Substitutions in a minibinder against a Natronolimnobius DUF7344 protein

The target was a DUF7344 domain-containing protein from Natronolimnobius.

Target sequence: MNRTDTVHILASADRQIVLDELLVRNEELAVETLSEIVAARRHKLSPESVTETMVKQAQIRLVHEHLPTLADAGIINVSWSTQTITLCDGENTTRLLETAAELDNWPPADLQEPSRRKH

Starting binder sequence: MNPWEKFPDGYWEFKREHKKQKKKFDELIEKLEEDGELDSKTLNLVFKILDPFEDAYEAMIDYYAELA

Co-folded model of the target and the binder:
């Protein structure tokens, strides 16, 4: 994975939110849960204020565009039997995070996720 | 029927054009990297251009998904 590839991967607010959530939670995430998180963070809303339309739109973008992009790059694993996602702990993820660390706006802003402020 | 197939000309043409423009960005970024010019400052400038470009594409995905 070269540096051009890492820039491409990081050039999406959705994909940055996905990456940040997987890093911070350090656990397996359900596709539906991730869609709710992306919708909330993209619209800067609390989870209670996110509409079903916003979640559906986020899920379509994730399933159709972003999850295939991240999986093809070796950044995530997707389990279709459980509809869950994990972060790959490998060289490609390491290189991606090295590029992310160079970005002024990384990690993406989070209005409603208190776990991000603990450290 | 698949709702996505009801808009083959508008949606698929837009997706194809977005892919072409993204490839032009990739070629520029690769050239900067090859020349040793993709430092952190330049990277952040490139990213400021790419962010709204990708936001526009994702907004169009949302639009066509609603029409389907």
């Amino acid at each position: 994975m070269n540096r051009t590839d890492t820039v491409h991967i990081l050039a999406s607010a959705d994909r940055q939110i996905v990456l940040d959530e997987l890093l911070v939670r350090n656990e397996e995430l359900a596709v539906e849960t991730l869609s709710e998180i992306v919708a909330a963070r993209r619209h800067k809303l609390s989870p209670e204020s996110v509409t079903e339309t916003m979640v559906k739109q986020a899920q379509i973008r994730l399933v159709h565009e972003h999850l295939p992009t991240l999986a093809d790059a070796g950044i995530i694993n997707v389990s279709w039997s459980t509809q869950t996602i994990t972060l790959c702990d490998g060289e490609n993820t390491t290189r991606l995070l090295e590029t992310a660390a160079e970005l002024d706006n990384w990690p993406p802003a989070d209005l409603q996720e208190p776990s991000r402020r603990k450290h | 029927m698949n709702p996505w197939e009801k808009f083959p000309d508008g949606y698929w043409e837009f997706k194809r054009e977005h892919k072409k423009q993204k490839k032009k960005f990739d070629e520029l970024i690769e050239k900067l990297e090859e020349d040793g010019e993709l430092d952190s400052k330049t990277l952040n400038l490139v990213f400021k251009i790419l962010d709204p470009f990708e936001d526009a594409y994702e907004a169009m995905i949302d639009y066509y998904a609603e029409l389907a």

Every structure and binding effect described here is a computational prediction, not a measurement.

The first variant, p.Leu43Phe/p.Asn44Ser/p.Ile61Asp, ranked far worse than the starting binder, which remained the reference. All three positions lay in the binder's second helix. Leu43 had rested against target Glu102 and Leu103, Asn44 had hydrogen-bonded to the target backbone at Glu102 and Asp104, and Ile61 had met target Arg61. The variant could not be placed reliably on the target, so its contacts could not be read.

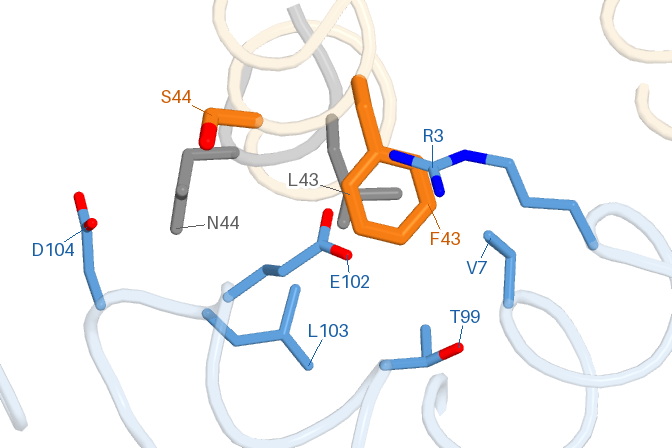
Binder substitutions p.Leu43Phe/p.Asn44Ser near target Glu102, Leu103 and Asp104, with old side chains in gray, new ones in orange and target residues in blue. Here and below, any dashes link polar atoms that lie close in one sampled model; a bond that most other predictions lack is treated as absent in the text.

With p.Lys22Ser/p.Asp26Tyr/p.Ser40Arg, the binder ranked better, and this became the reference. In the first helix, Ser22 gave up the lysine's contact with target His8 but removed a positive charge near target Arg15. Tyr26 spread its ring across target Thr4, Val7 and His8, where aspartate had reached only Thr4. In the second helix, Arg40 hydrogen-bonded to the backbone of target Glu102 and added a salt bridge to Asp104. Broader packing and better-matched charges may both have helped.

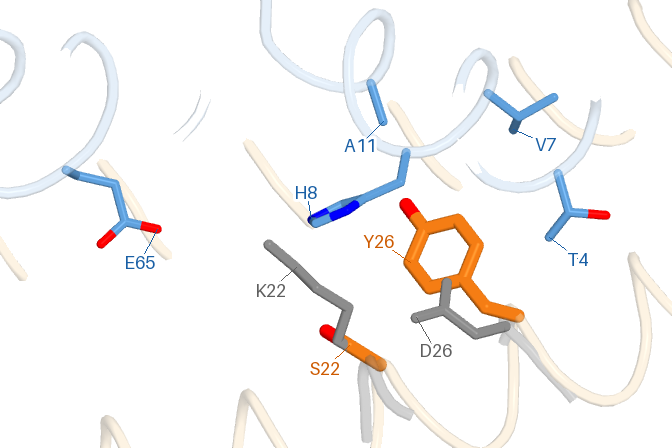
Binder substitutions p.Lys22Ser/p.Asp26Tyr beside target Thr4, Val7 and His8.

The variant p.Glu33Lys/p.Leu38Met/p.Leu43Arg came out far behind in the prediction. Target Arg3 had been held by a salt bridge from binder Glu33 and by packing and a backbone hydrogen bond from Leu38, in the loop between the helices. Lys33, now sharing the arginine's charge, only grazed it, and Met38 made no lasting contact. Arg43 formed a salt bridge with target Glu102 but lost the leucine's nonpolar contact with Leu103.

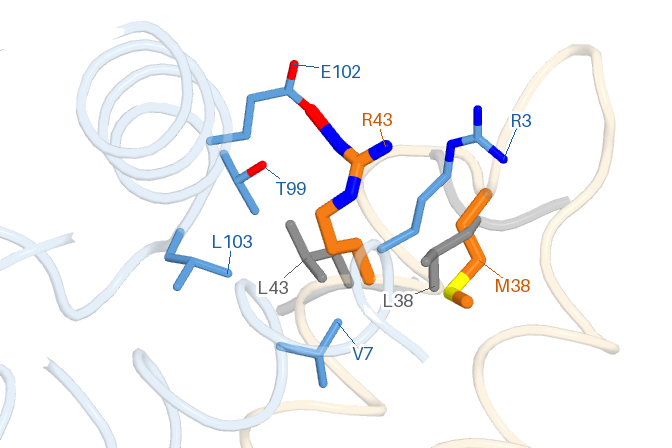
Binder substitutions p.Leu38Met/p.Leu43Arg near target Arg3, Glu102 and Leu103.

The combination p.Phe25Leu/p.Asp51Leu/p.Tyr57Phe was predicted to be advantageous and was carried forward as the reference. Binder position 25 had no persistent target contact before or after. Leu51, in the second helix, settled against target Ala11 and Ser12, which the aspartate had not engaged. Phe57 still lay against target Glu65, without the tyrosine's hydrogen bond. Covering a small, uncharged patch with leucine was a plausible source of the gain, though it was not tested alone.

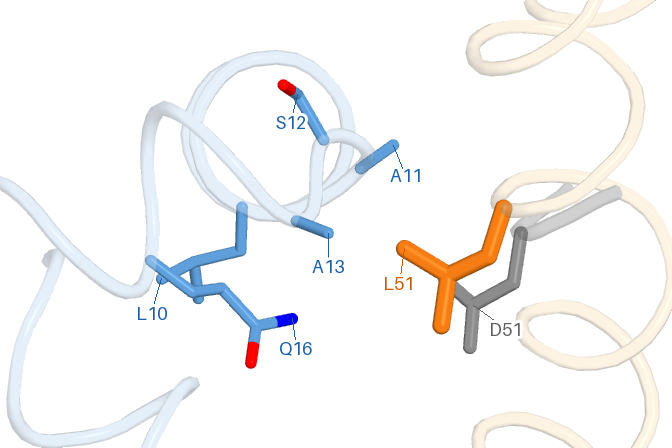
Binder substitution p.Asp51Leu beside target Ala11 and Ser12.

Next, p.Tyr26Asp/p.Asp39Asn/p.Asn44Gln ranked worse than the reference. Binder Asp26 hydrogen-bonded to target His8 but no longer covered Thr4 and Val7. Asn39, in the loop, lost a marginal contact with target Arg3, while Gln44 preserved the asparagine's interactions. Removal of the aromatic ring was therefore the likeliest cause.

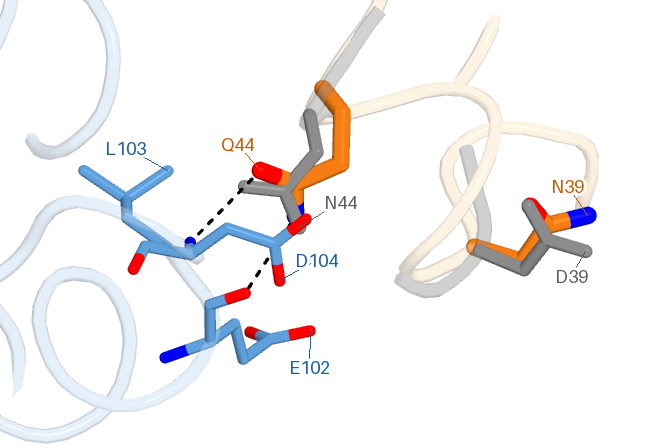
Binder substitutions p.Asp39Asn/p.Asn44Gln, with target Glu102, Leu103 and Asp104.

The prediction put p.Leu38Tyr/p.Arg40Lys/p.Glu66His far behind. Binder Tyr38 kept the backbone hydrogen bond to target Arg3 but packed against Val7 instead, and the salt bridge from binder Glu33 to Arg3 disappeared. Lys40 retained a positive charge yet lost both the hydrogen bond to target Glu102 and the salt bridge to Asp104, perhaps because it lacked arginine's reach and multiple donors. Binder position 66 stayed at the fringe of the interface.

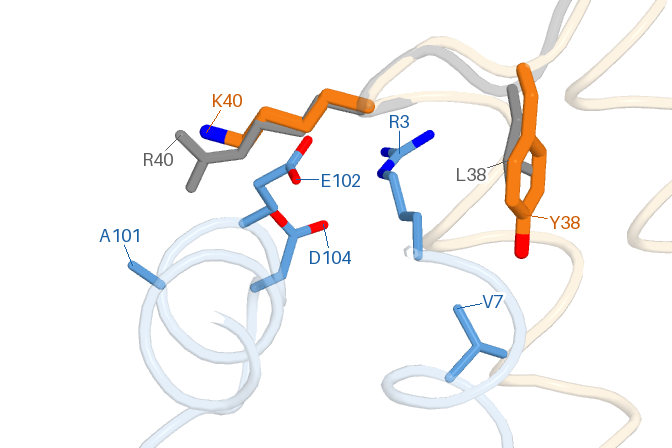
Binder substitutions p.Leu38Tyr/p.Arg40Lys near target Arg3, Val7, Glu102 and Asp104.

The single substitution p.Pro3Tyr was predicted to be tolerated, ranking about level with the reference, which was kept. Pro3, in the binder's N-terminal loop, had touched target Val63, whereas tyrosine found no stable partner. That contact apparently contributed little.

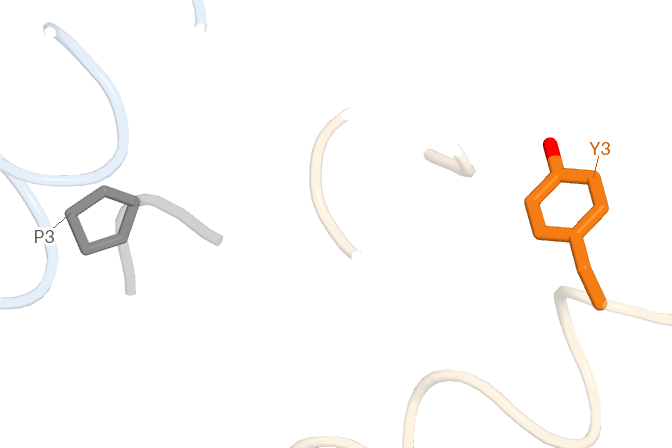
Binder substitution p.Pro3Tyr, with the old binder laid onto the new pose and no target residue close enough to be drawn.

On its own, p.Leu43Lys was predicted to be severely damaging. The lysine still touched target Leu103 and made a salt bridge with Glu102, but binder Leu38 lost its hold on target Arg3. The site probably needed a compact nonpolar side chain, and an ion pair did not make up for its loss. This would also fit the earlier variants carrying bulky phenylalanine or charged arginine here.

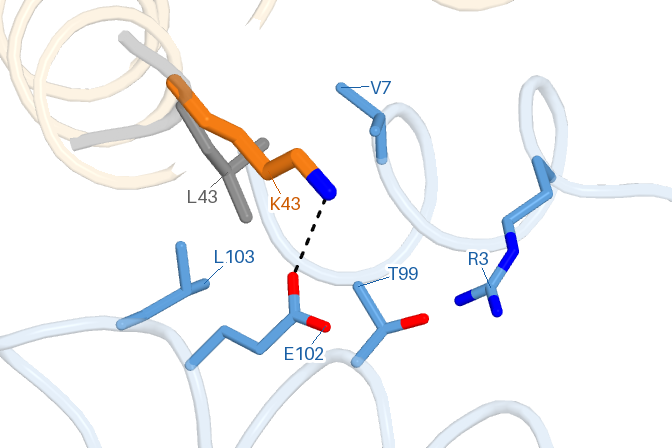
Binder substitution p.Leu43Lys among target Arg3, Val7, Glu102 and Leu103.

The variant p.Tyr11Ile/p.Phe47Tyr/p.Glu58Ile came out behind in the prediction. In the binder's first helix, Ile11 lost the tyrosine's packing and hydrogen bond with target His64. Tyr47 kept the phenylalanine's contacts with target Val7, Leu10, Ala11 and Leu103 and added a hydrogen bond to the Val7 backbone. Ile58 still met target Arg61 but could not replace the glutamate's hydrogen bonds to Ser12 and His66 or its salt bridge to Arg42. These polar losses probably outweighed relief from the like charge of target Asp14.

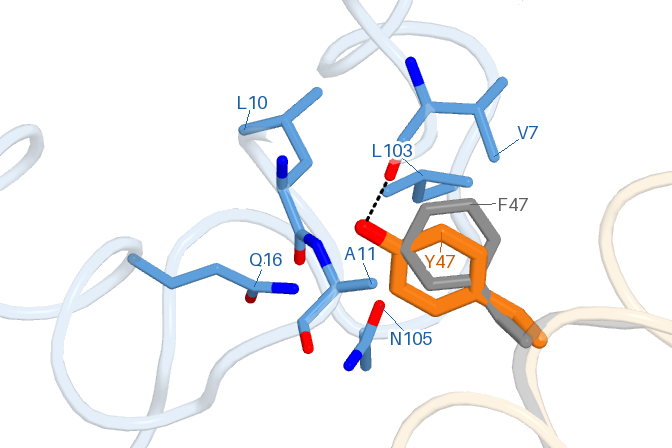
Binder substitution p.Phe47Tyr among target Val7, Leu10, Ala11 and Leu103.

With p.Leu50His, the binder ranked worse. Both side chains, midway along the second helix, lay against target Ala11, although binder Tyr26 lost contact with target Val7 in the variant. The contacts did not clearly explain the result, but a polar ring may have suited the alanine's methyl group less well than leucine did.

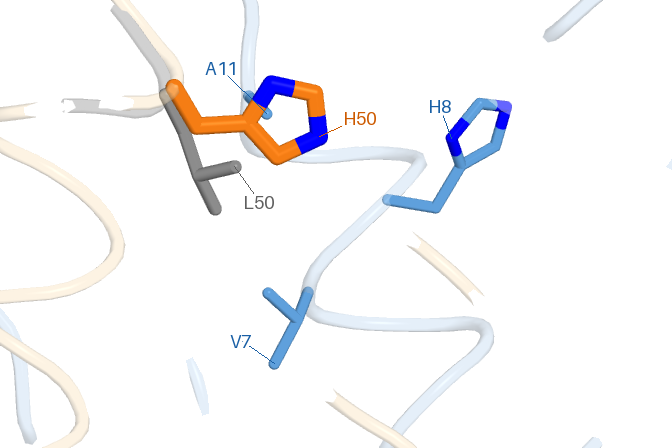
Binder substitution p.Leu50His near target Val7, His8 and Ala11.

The set p.Glu30Asp/p.Leu43Asp/p.Glu54Arg ranked far worse, and no dependable complex emerged. In the reference, binder Glu30 had hydrogen-bonded to target Thr4, and Glu54 had formed a salt bridge with target Arg15. Arginine would face a like charge there, and Asp43 would put an acid beside target Glu102 at a site already sensitive to substitution. Their separate effects remained unknown.

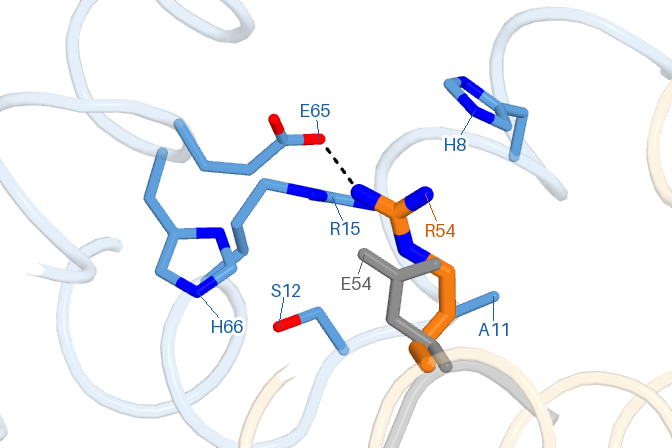
Binder substitution p.Glu54Arg near target Ser12, Arg15 and Glu65.

The substitution p.Glu30Gly came out ahead in the prediction and became the reference. Glycine, in the first helix, gave up the glutamate's hydrogen bond and packing with target Thr4, so local contacts did not explain the gain. Elsewhere, binder Lys19 gained a salt bridge to target Glu65 and binder Ile61 moved from target Glu65 to His64. Removing the side chain may have let the binder settle differently.

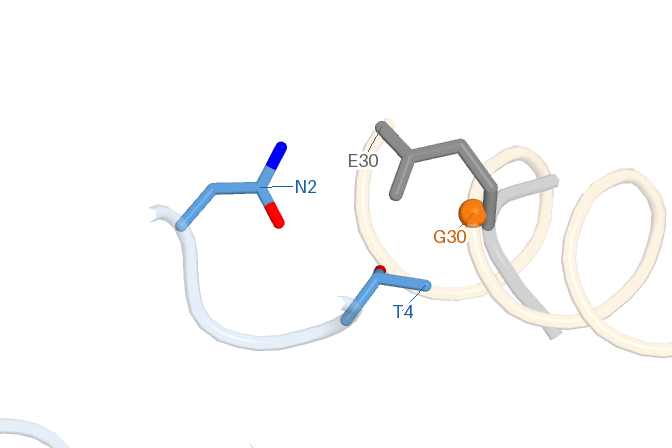
Binder substitution p.Glu30Gly beside target Asn2 and Thr4.

The prediction for p.Ile29Lys/p.Leu38Ile/p.Asp62Arg was strongly damaging, with no trustworthy placement on the target. Binder Ile29 had rested on target Thr4, Leu38 had held target Arg3, and Asp62 had paired with target Arg61. Adding a charge at a packing position, altering the loop side chain's shape and reversing a salt bridge partner could each have contributed.

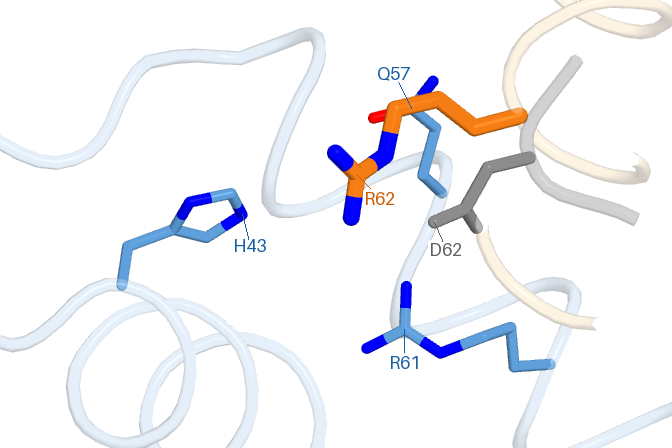
Binder substitution p.Asp62Arg near target Gln57 and Arg61, with the variant laid onto the earlier design's pose.

The variant p.Leu50Ala ranked far worse. Binder Leu50 had packed against target Ala11, but alanine only brushed it and Val7, and the salt bridge from binder Glu33 to target Arg3 was lost. Taken with the histidine result, this suggested that position 50 needed both bulk and nonpolar character.

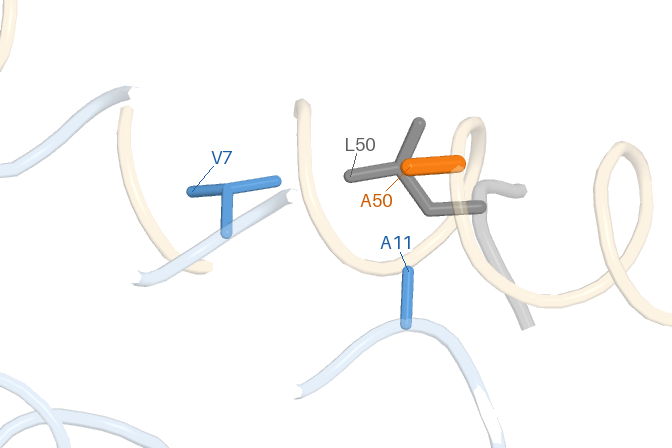
Binder substitution p.Leu50Ala opposite target Val7 and Ala11.

In the prediction, p.Trp4Phe/p.Tyr26Lys/p.Glu54Asn fell far behind. Binder Trp4 had spanned target Ile60, Val63 and His64, hydrogen-bonding to the histidine, while phenylalanine reached only Val63. Lys26 gained a salt bridge to target Asp5 but left Thr4 and Val7. Asn54 exchanged the salt bridge to target Arg15 for a hydrogen bond to the Ala11 backbone. The new polar contacts apparently could not offset these losses.

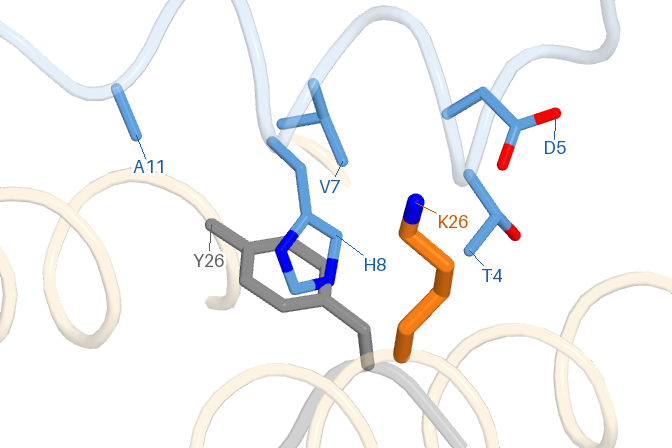
Binder substitution p.Tyr26Lys near target Thr4, Asp5, Val7 and His8.

The combination p.Trp4Phe/p.Gly30Lys/p.Phe47Ser was predicted to be damaging. Binder Phe4 touched target Ile60 and His64 without the tryptophan's hydrogen bond, and Lys30, like glycine, hardly met target Thr4. Ser47 hydrogen-bonded to target Asn105 but vacated the hydrophobic patch of Val7, Leu10, Ala11 and Leu103, which was probably the main cost.

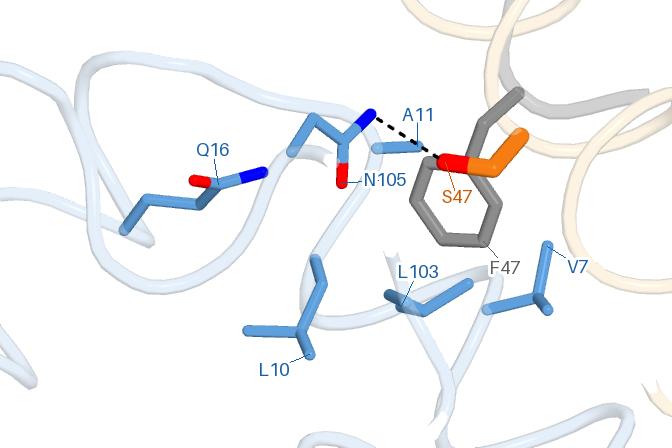
Binder substitution p.Phe47Ser near target Val7, Leu10, Ala11, Leu103 and Asn105.

The best design overall carried p.Lys22Ser/p.Phe25Leu/p.Asp26Tyr/p.Glu30Gly/p.Ser40Arg/p.Asp51Leu/p.Tyr57Phe. It ranked far better than the starting binder, and its interface was predicted with confidence.

Final binder sequence: MNPWEKFPDGYWEFKREHKKQSKKLYELIGKLEEDGELDRKTLNLVFKILLPFEDAFEAMIDYYAELA

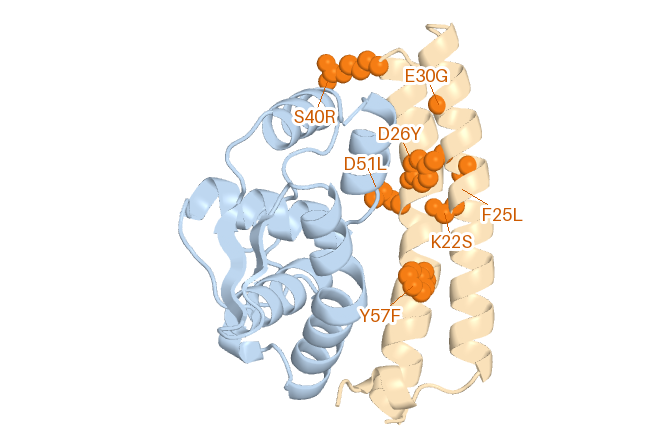
The whole final complex, with the target in pale blue, the binder in pale orange and side chains that differ from the start as orange spheres.

Against this target, the predictions favored nonpolar coverage of Val7, Leu10, Ala11 and Leu103. The clearest evidence supported leucine at binder positions 43 and 50, where single substitutions were damaging. Combined substitutions also pointed to aromatic rings at 26 and 47 and leucine at 51. Position 30 did better as glycine than as glutamate, and position 3 tolerated tyrosine.

Around that core, and with less certainty because these positions changed in groups, the predictions favored complementary partners: binder Glu33 and Leu38 for target Arg3, Arg40 and an amide at 44 for the target loop around Asp104, and acids at 54, 58 and 62 for target Arg15, Arg42 and Arg61. Binder Trp4 and Tyr11 supplied both rings and hydrogen bonds to target His64. The predictions argued against charging or shrinking the nonpolar core, facing the target's arginines with positive charges, and trading broad packing for an isolated hydrogen bond or salt bridge.